Substitutions in a nanobody and their predicted effects on binding

The target was a bacterial dinitrogenase iron-molybdenum cofactor biosynthesis domain-containing protein.

Target sequence: MYILLPMSSDDVSTSSLSKIDDAKIWTQVLVENGQLLEANHSSDRDGFSSLSECAVVIDDNEYVWPFMEQNMMVLVAHTQRNLEEIIEAYLFKELHELAY

Starting nanobody, numbered sequentially along the chain: EVQLVESGGGVVQPGGSLRLSCAASGFTLIARGDYWYRQAAGIERELIASIRSPDSTRYVDSVKGRFTISRDNSENTMYLQMNSLRAEDTGLYYCAAIIYFISGGVLARYYWGQGTLVTVSS

A model of the two together, with the target as the first chain:
């Protein structure tokens, strides 16, 4: 699963999930078989070579229409902020799926 | 250096119970989190449970209410109590410790045990 996140920096050890409009960087992670395999960063939301299948946003009220137009699943991280927390919450199905 | 050794696997009838152990050595793991995974034949390894602290445990839906993860820090050992076992629980069970965001560009280091086999059959 390729997962797209708006983040505060490209340093994954210190970065946190941000609002879409406040993103300093976009991070795309590959999660397979319960494992983090890849993390890539781009200032351009569309600057990744692999298509994202899921987006994680910070708030239920984010403007998510562009992701839905791309057939992406949209998840909300109500409490999780760093990348490790978000990935683990994703793996345990603890992120809120935003129904269209 | 880091070594994880699982034990406690075996053959059990449906509805039975097993307790798995994962003994850690090699460094002082106050692990950020300890994990149990399982792998059935012909299927990819799946995460089933995690523990970060005595009061911070997580389970996938397929094992909730039947499995309990715990840790004894004085023995540097993690446990998985498996109750109400079903045929679909048959597989090789692995413990893991995970360190994220390692210098030198490594995103994560996964420390695995060699696995302990659980067979649920009549």
């Amino acid at each position: 699963m390729y997962i797209l996140l708006p983040m505060s920096s490209d340093d994954v050890s210190t970065s946190s999930l941000s609002k879409i409009d406040d993103a300093k960087i976009w991070t795309q992670v590959l999660v397979e078989n319960g494992q983090l395999l890849e993390a890539n960063h781009s200032s351009d939301r569309d600057g990744f070579s692999s298509l994202s299948e899921c987006a994680v946003v910070i708030d239920d009220n984010e403007y998510v229409w562009p992701f839905m137009e791309q057939n992406m699943m949209v998840l909300v991280a109500h409490t999780q902020r760093n990348l490790e927390e978000i990935i683990e919450a994703y793996l345990f199905k603890e992120l809120h799926e935003l129904a269209y | 250096e880091v070594q994880l050794v699982e034990s406690g696997g075996g053959v059990v009838q449906p509805g039975g119970s097993l307790r798995l152990s994962c003994a850690a050595s090699g460094f002082t793991l106050i692990a950020r989190g300890d994990y149990w995974y399982r792998q059935a034949a012909g299927i990819e390894r799946e995460l089933i449970a995690s523990i970060r602290s005595p009061d911070s445990t997580r389970y996938v839906d397929s094992v909730k209410g039947r499995f309990t993860i715990s840790r004894d820090n004085s023995e540097n050992t993690m446990y998985l109590q498996m109750n109400s076992l079903r045929a679909e629980d048959t597989g090789l069970y692995y413990c893991a410790a995970i360190i994220y965001f390692i210098s030198g560009g490594v995103l994560a280091r996964y420390y695995w045990g060699q696995g302990t086999l659980v067979t649920v059959s009549s």

All structures and binding outcomes described here were computed, not measured.

Variant 1. With Ser103→Gly in CDR3, the nanobody was predicted to bind much more weakly than the starting design, the first running best. Ser103 had made no lasting contact with the target, and the variant could not be placed reliably, so contacts did not explain the loss. Glycine may have made the loop too flexible to hold its binding shape.

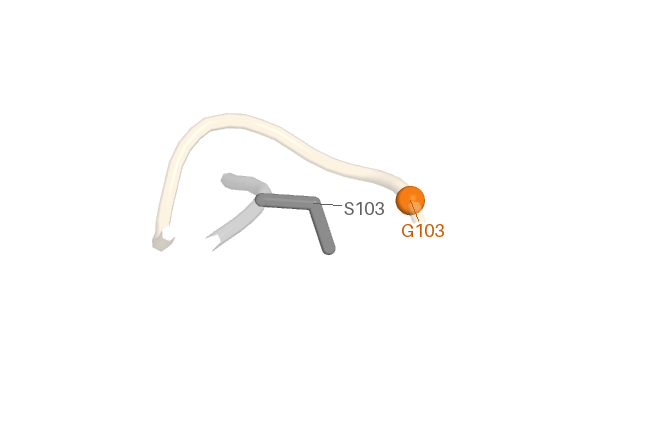
Ser103→Gly laid onto the earlier pose, with the old side chain gray and the new orange; target residues, blue in other close-ups, are too distant to appear. Here and below, any dashes link polar atoms that lie close in one sampled model; the discussion ignores those that don't recur across predictions.

Variant 2. Leu107→Pro + Tyr110→Trp, both in CDR3, made the modelled interface deteriorate. Leu107 had rested against target Leu36, Glu38 and Ala39, while Tyr110 had touched target Gln35 and hydrogen-bonded to the backbone of Leu36. No dependable binding arrangement emerged. Either proline's restricted backbone or tryptophan's bulk could have disturbed the fit along this target strand.

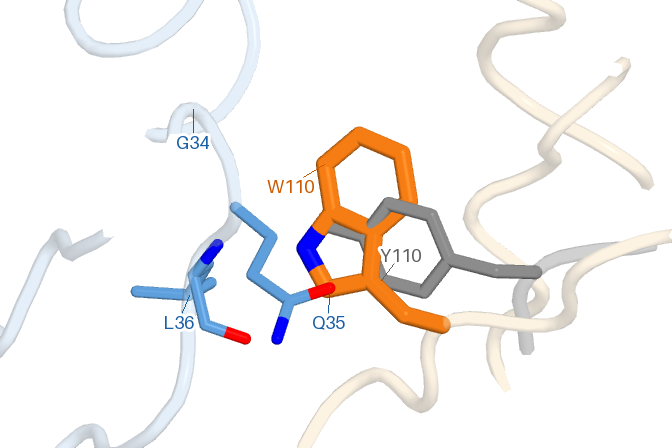
Tyr110→Trp beside target Gly34, Gln35 and Leu36.

Variant 3. Phe101→Ser + Tyr110→Asn weakened predicted binding. Phe101 had lain against target Val12, Ser13, Leu83 and Glu84, whereas serine only grazed Val12. Asn110 kept the hydrogen bond to the target's Leu36 backbone but lost the packing on Gln35. The binder shifted, gaining contacts around target Glu84 but losing the hydrogen bond from its Tyr35 to target Glu88. Exchanging aromatic rings for small polar groups probably left less surface buried.

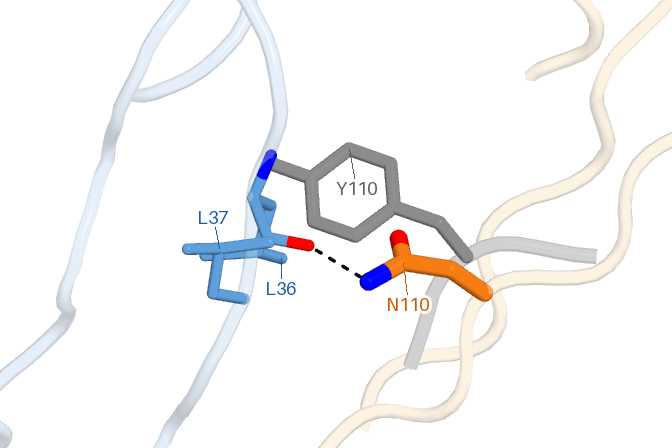
Tyr110→Asn near target Leu36 and Leu37, with the old binder laid onto the new pose.

Variant 4. After Pro54→Asp in CDR2, the modelled interface deteriorated sharply. The proline had no persistent target contact, and the variant found no trustworthy pose, leaving the cause open. Proline may have braced the loop, or the added negative charge may have been unwelcome near an acidic target surface.

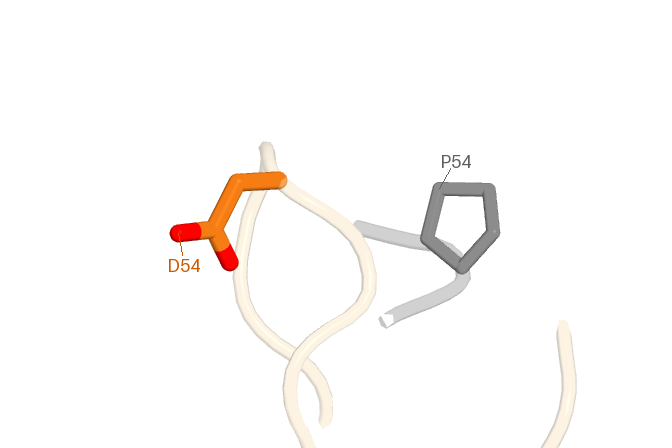
Pro54→Asp laid onto the earlier pose, with no target residue near enough to draw.

Variant 5. The CDR3 substitution Tyr100→Asn gave a design predicted to bind more weakly. The tyrosine had leaned on target Leu36 and Glu84, spanning a strand and a helix. With asparagine, the binder's placement became uncertain. A short polar side chain probably could not fill the space that the ring had occupied.

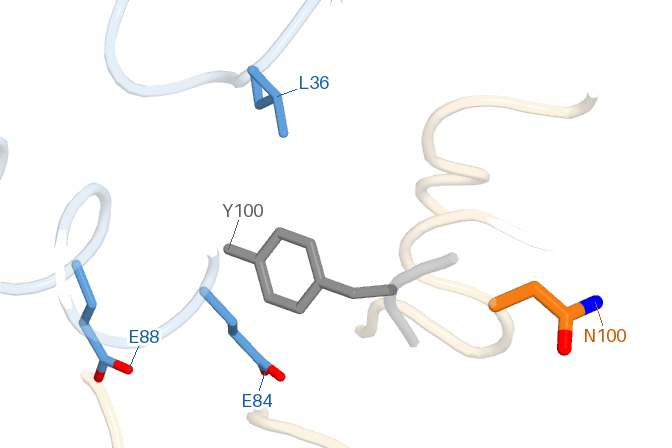
Tyr100→Asn with target Leu36, Glu84 and Glu88.

Variant 6. Leu107→Trp was predicted to bind much more weakly. Leucine's packing against target Leu36, Glu38 and Ala39 gave way to a complex that could not be modelled with confidence. Because this was the only substitution, it suggested that the strand surface had little room for a large, rigid indole, however hydrophobic.

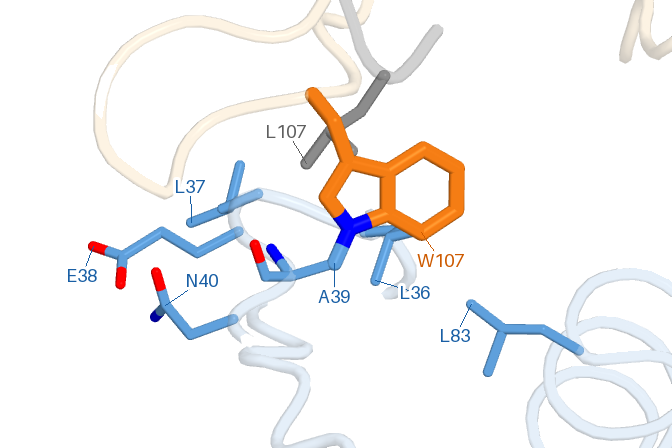
Leu107→Trp beside the target stretch from Leu36 to Asn40 and target Leu83.

Variant 7. With Arg52→Ser + Tyr100→Phe, the modelled interface deteriorated. Arg52 in CDR2 had formed salt bridges with target Glu84 and Glu88, and serine held no steady contact in their place. Binder Glu44 also left target Asn33. Phenylalanine preserved the packing on target Leu36 and Glu84, so the missing positive charge was the likelier cause, although it was not tested alone.

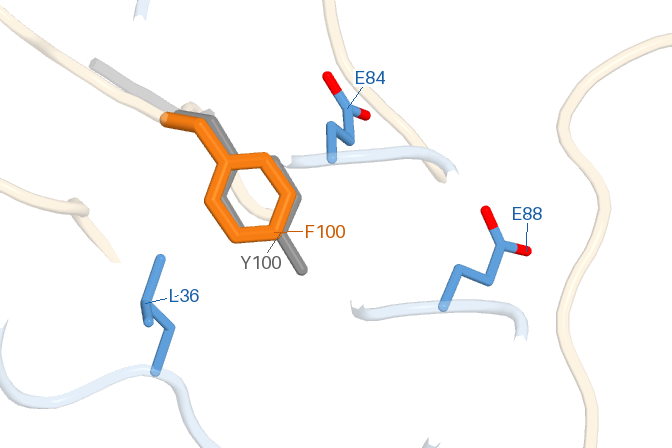
Tyr100→Phe with target Leu36, Glu84 and Glu88.

Variant 8. Ser50→Pro + Phe101→Met led to weaker predicted binding. In CDR2, proline retained serine's contact with target Phe92 and added Glu88. Methionine, however, did not hold the target patch around Val12 and Leu83 that Phe101 had covered. The binder shifted, and its Tyr100 and Leu107 came away from target Leu36. New contacts from binder Arg32 and Arg52 apparently did not compensate.

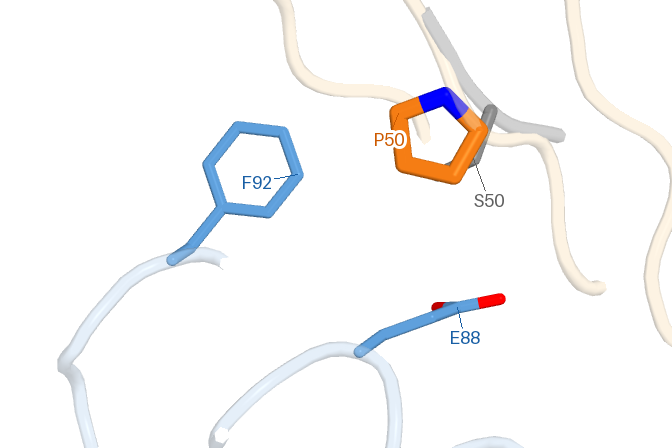
Ser50→Pro near target Glu88 and Phe92, with the old binder laid onto the new pose.

Variant 9. The design carrying Tyr59→Trp + Leu107→Gly was predicted to bind more weakly. Tyr59 in CDR2 had only brushed target Phe92, whereas Leu107 had packed along target Leu36, Glu38 and Ala39. The variant had no well-defined pose. Glycine removed a packing side chain and may have loosened CDR3, but the larger ring at position 59 could also have contributed.

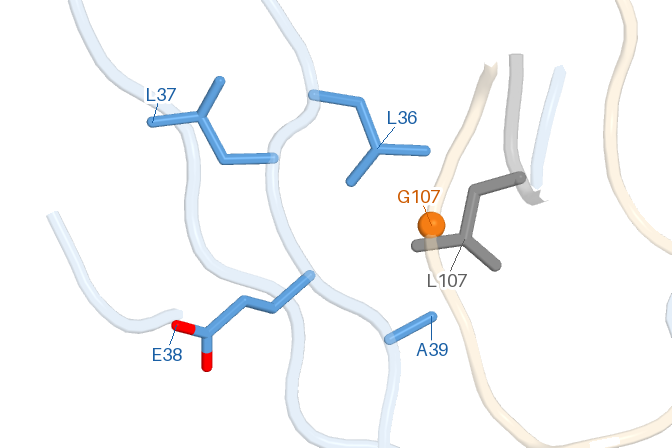
Leu107→Gly beside target Leu36, Leu37, Glu38 and Ala39.

Variant 10. With Ile102→Ser + Tyr110→Met in CDR3, the modelled interface improved, and this became the running best. Ile102 had lacked a stable contact, and serine lightly touched target Asp10 and Asp11, where a polar group plausibly suited better. Methionine gave up tyrosine's hydrogen bond but lay against both target Gln35 and Leu36.

Elsewhere, binder Arg52 gained a salt bridge to target Glu85, the backbone of binder Gly33 hydrogen-bonded to target Glu84, and binder Tyr35 exchanged its bond to target Glu88 for packing on Leu91. Binder Tyr100 and Leu107 left target Leu36. Neither substitution could be credited alone for this rearrangement.

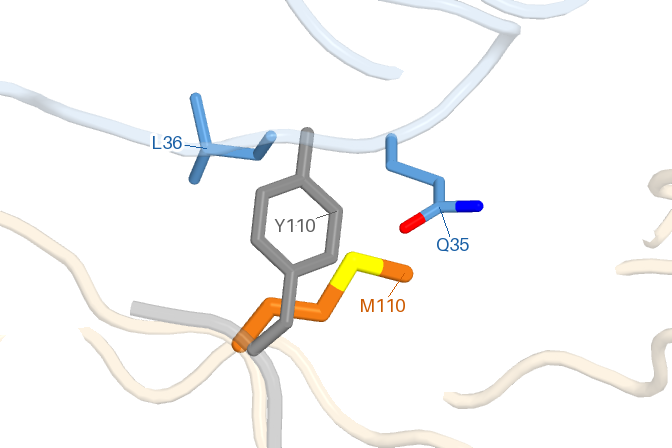
Tyr110→Met near target Gln35 and Leu36, with the old binder laid onto the new pose.

Variant 11. Tyr100→Trp + Ala108→Arg was predicted to bind much more weakly than the new running best. Tyr100 had by then settled among target Val12, Leu83, Glu84 and Ile87, and Ala108 had skimmed target Leu36 and Ala39. No reliable pose remained. Both replacements were larger, so crowding at this mostly nonpolar patch was a reasonable explanation.

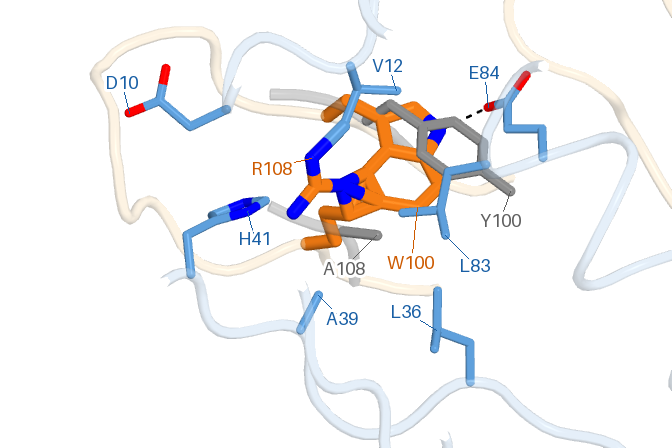
Tyr100→Trp + Ala108→Arg among target residues including Val12, Leu36, Ala39, Leu83 and Glu84.

Variant 12. Arg58→Ser + Ser102→Gly caused the modelled interface to deteriorate greatly. Arg58 in CDR2 had lain against target Phe92 and formed salt bridges with Glu88 and Glu94, but serine kept only the Phe92 contact. Gly102 had no steady partner. Binder Arg52 also lost its bridge to target Glu85, although binder Ala108 gained a backbone hydrogen bond with target Ala39. Lost charge pairing probably mattered, perhaps along with a more mobile CDR3.

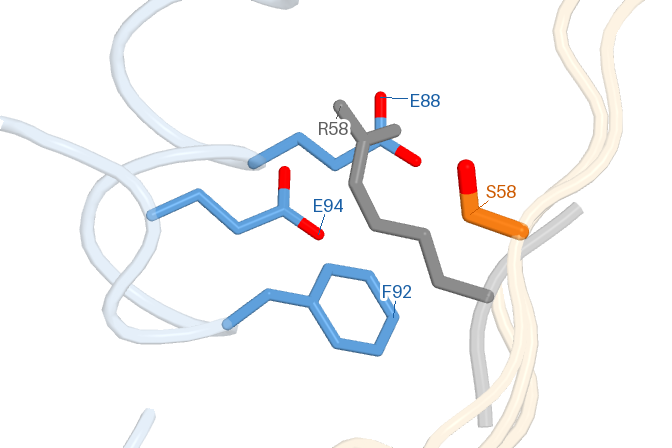
Arg58→Ser with target Glu88, Phe92 and Glu94.

Variant 13. For Arg52→Tyr + Ile98→Val, predicted binding was far weaker. Arg52 had paired with target Glu85 and Glu88, and Ile98 in CDR3 had touched target Leu36. The variant could not be positioned convincingly. As in variant 7, a neutral residue at position 52 could not supply salt bridges to the acidic helix, although the shorter valine may also have cost some packing.

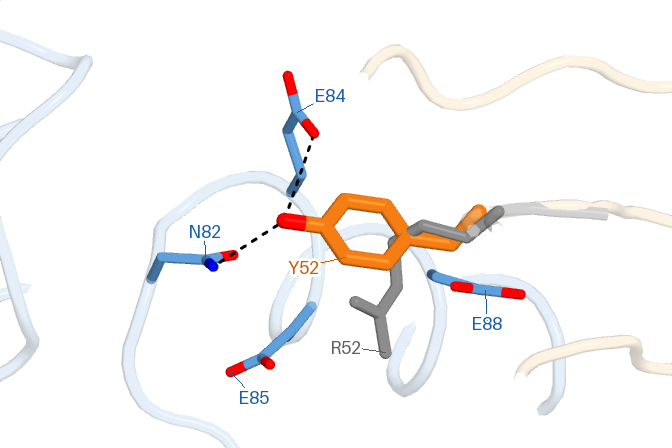
Arg52→Tyr with target Asn82, Glu84, Glu85 and Glu88.

Variant 14. Following Arg58→Tyr + Leu107→Lys, the modelled interface deteriorated severely. Arg58 had bridged to target Glu88 and Glu94, and Leu107 had sat against target Val12, Ala39, Asn40 and His41. The new contacts were too uncertain to describe. The pair probably removed positive charge from where it had acidic partners and placed it where it had none.

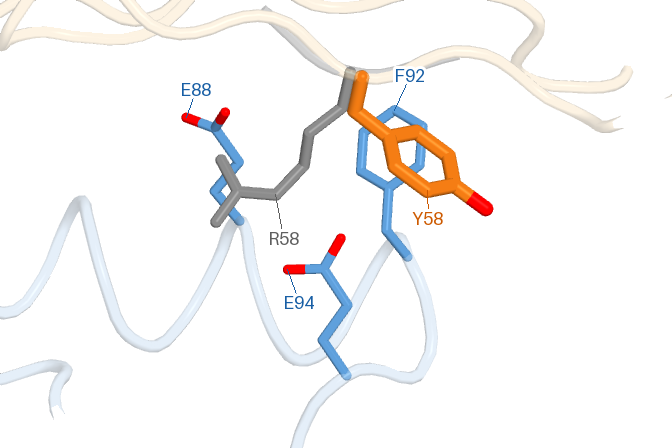
Arg58→Tyr laid onto the earlier pose, near target Glu88, Phe92 and Glu94.

Variant 15. With Val106→Glu in CDR3, the nanobody was predicted to bind more tightly, and the substitution was carried forward. Neither residue held a steady target contact, so the contacts did not account for the gain. A charged side chain may simply have suited a solvent-facing loop position better than a hydrophobic one.

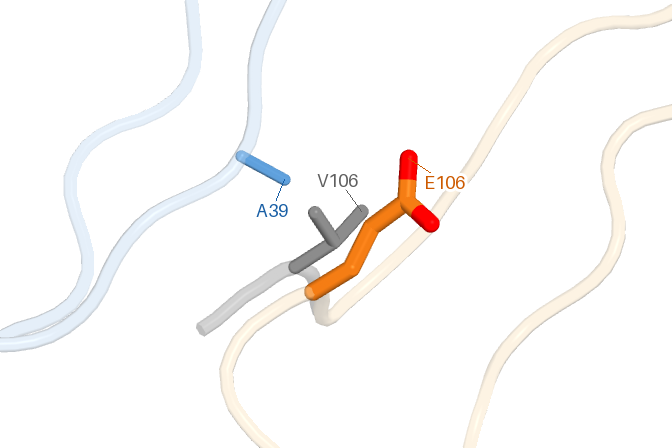
Val106→Glu near target Ala39.

Variant 16. Arg58→Lys + Met110→His was predicted to bind more weakly than the updated running best. Lysine preserved the packing on target Glu88, Phe92 and Glu94 and the salt bridge to Glu94, but not the bridge to Glu88. Histidine stayed against target Leu36 while losing methionine's contact with Gln35. Either loss could have contributed.

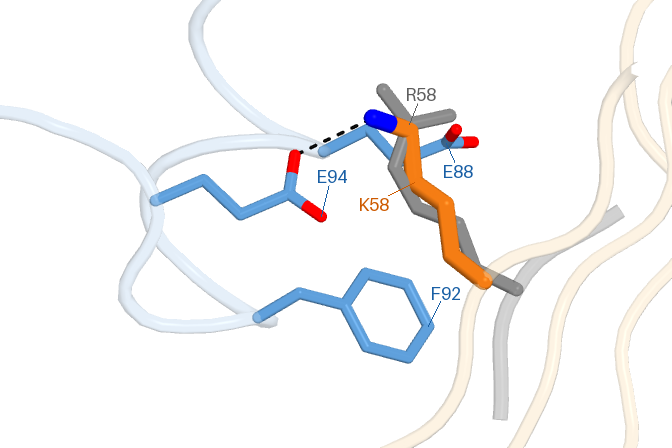
Arg58→Lys with target Glu88, Phe92 and Glu94.

Variant 17. Arg58→Lys + Leu107→Ala improved the modelled interface greatly and became the running best. Lysine again bridged only to target Glu94. Alanine lost leucine's contact with target Val12, stayed against Ala39, Asn40 and His41, and formed a backbone-to-backbone hydrogen bond with Ala39. Binder Gly105 made a similar bond with target His41, binder Ser102 bonded to the backbone of target Val12, and binder Ser50 met target Glu88.

A smaller side chain seemed to let CDR3 approach the target strand closely enough to pair with its backbone. Since Lys58 had also appeared in variant 16, the comparison pointed toward Ala107, though without isolating it.

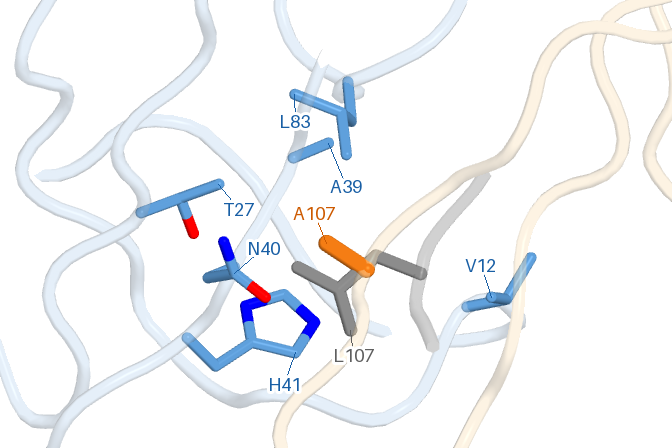
Leu107→Ala among target residues including Val12, Ala39, Asn40 and His41.

Variant 18. Ile98→Leu + Glu106→Val was predicted to bind much more weakly. Leu98 kept the contact with target Leu36 and reached Glu84, while binder Tyr100 lost its packing on target Glu84 and Ile87, and binder Tyr35 left target Leu91. New contacts, including a salt bridge from binder Lys58 to target Glu88, did not make up the difference. Leucine may have displaced its neighbours, but Val106, though scarcely touching the target, also undid the favorable substitution of variant 15.

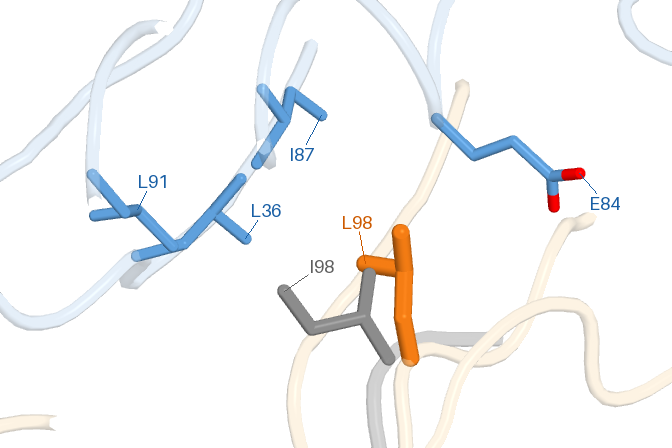
Ile98→Leu with target Leu36, Glu84, Ile87 and Leu91.

The best design overall was variant 17, which carried Arg58→Lys + Ile102→Ser + Val106→Glu + Leu107→Ala + Tyr110→Met. It was predicted to bind much more tightly than the starting nanobody, and its interface was modelled with confidence.

Final sequence: EVQLVESGGGVVQPGGSLRLSCAASGFTLIARGDYWYRQAAGIERELIASIRSPDSTKYVDSVKGRFTISRDNSENTMYLQMNSLRAEDTGLYYCAAIIYFSSGGEAARMYWGQGTLVTVSS

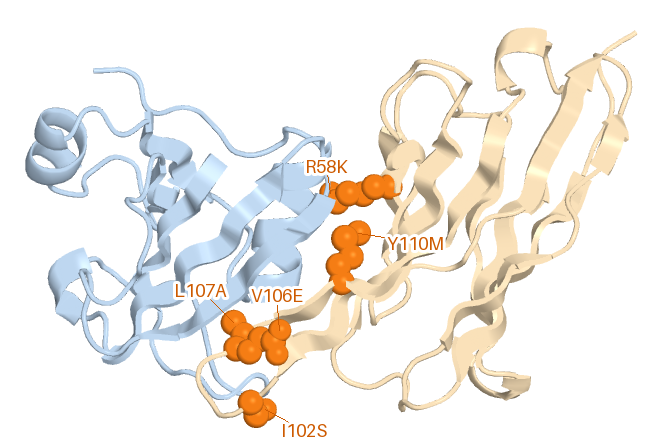
The final complex, with the target pale blue, the binder pale orange and the side chains that differ from the start as orange spheres.

Against the target's acidic helix and the adjoining loop, the predictions favored positive charge in CDR2: binder Arg52 for target Glu85 and Glu88, and lysine or arginine at position 58 for target Glu94. Nearby, binder Tyr35, Leu47, Ser50 and Val60 covered target Leu91 and Phe92. In CDR3, they favored Tyr100 against target Val12, Leu83 and Ile87, and the hydrophobic Ile98 and Met110 around target Leu36. The best model also combined a small alanine at binder position 107 with backbone pairing to target Ala39 and His41, a hydrogen-bonding serine at 102, and glutamate at 106.

The predictions disfavored tryptophan at binder position 107, asparagine at 100, and combinations that removed the charge at 52 or 58 or replaced Phe101. They also argued against glycine at 103 and aspartate at 54, even though the original residues there had made no steady contact with the target.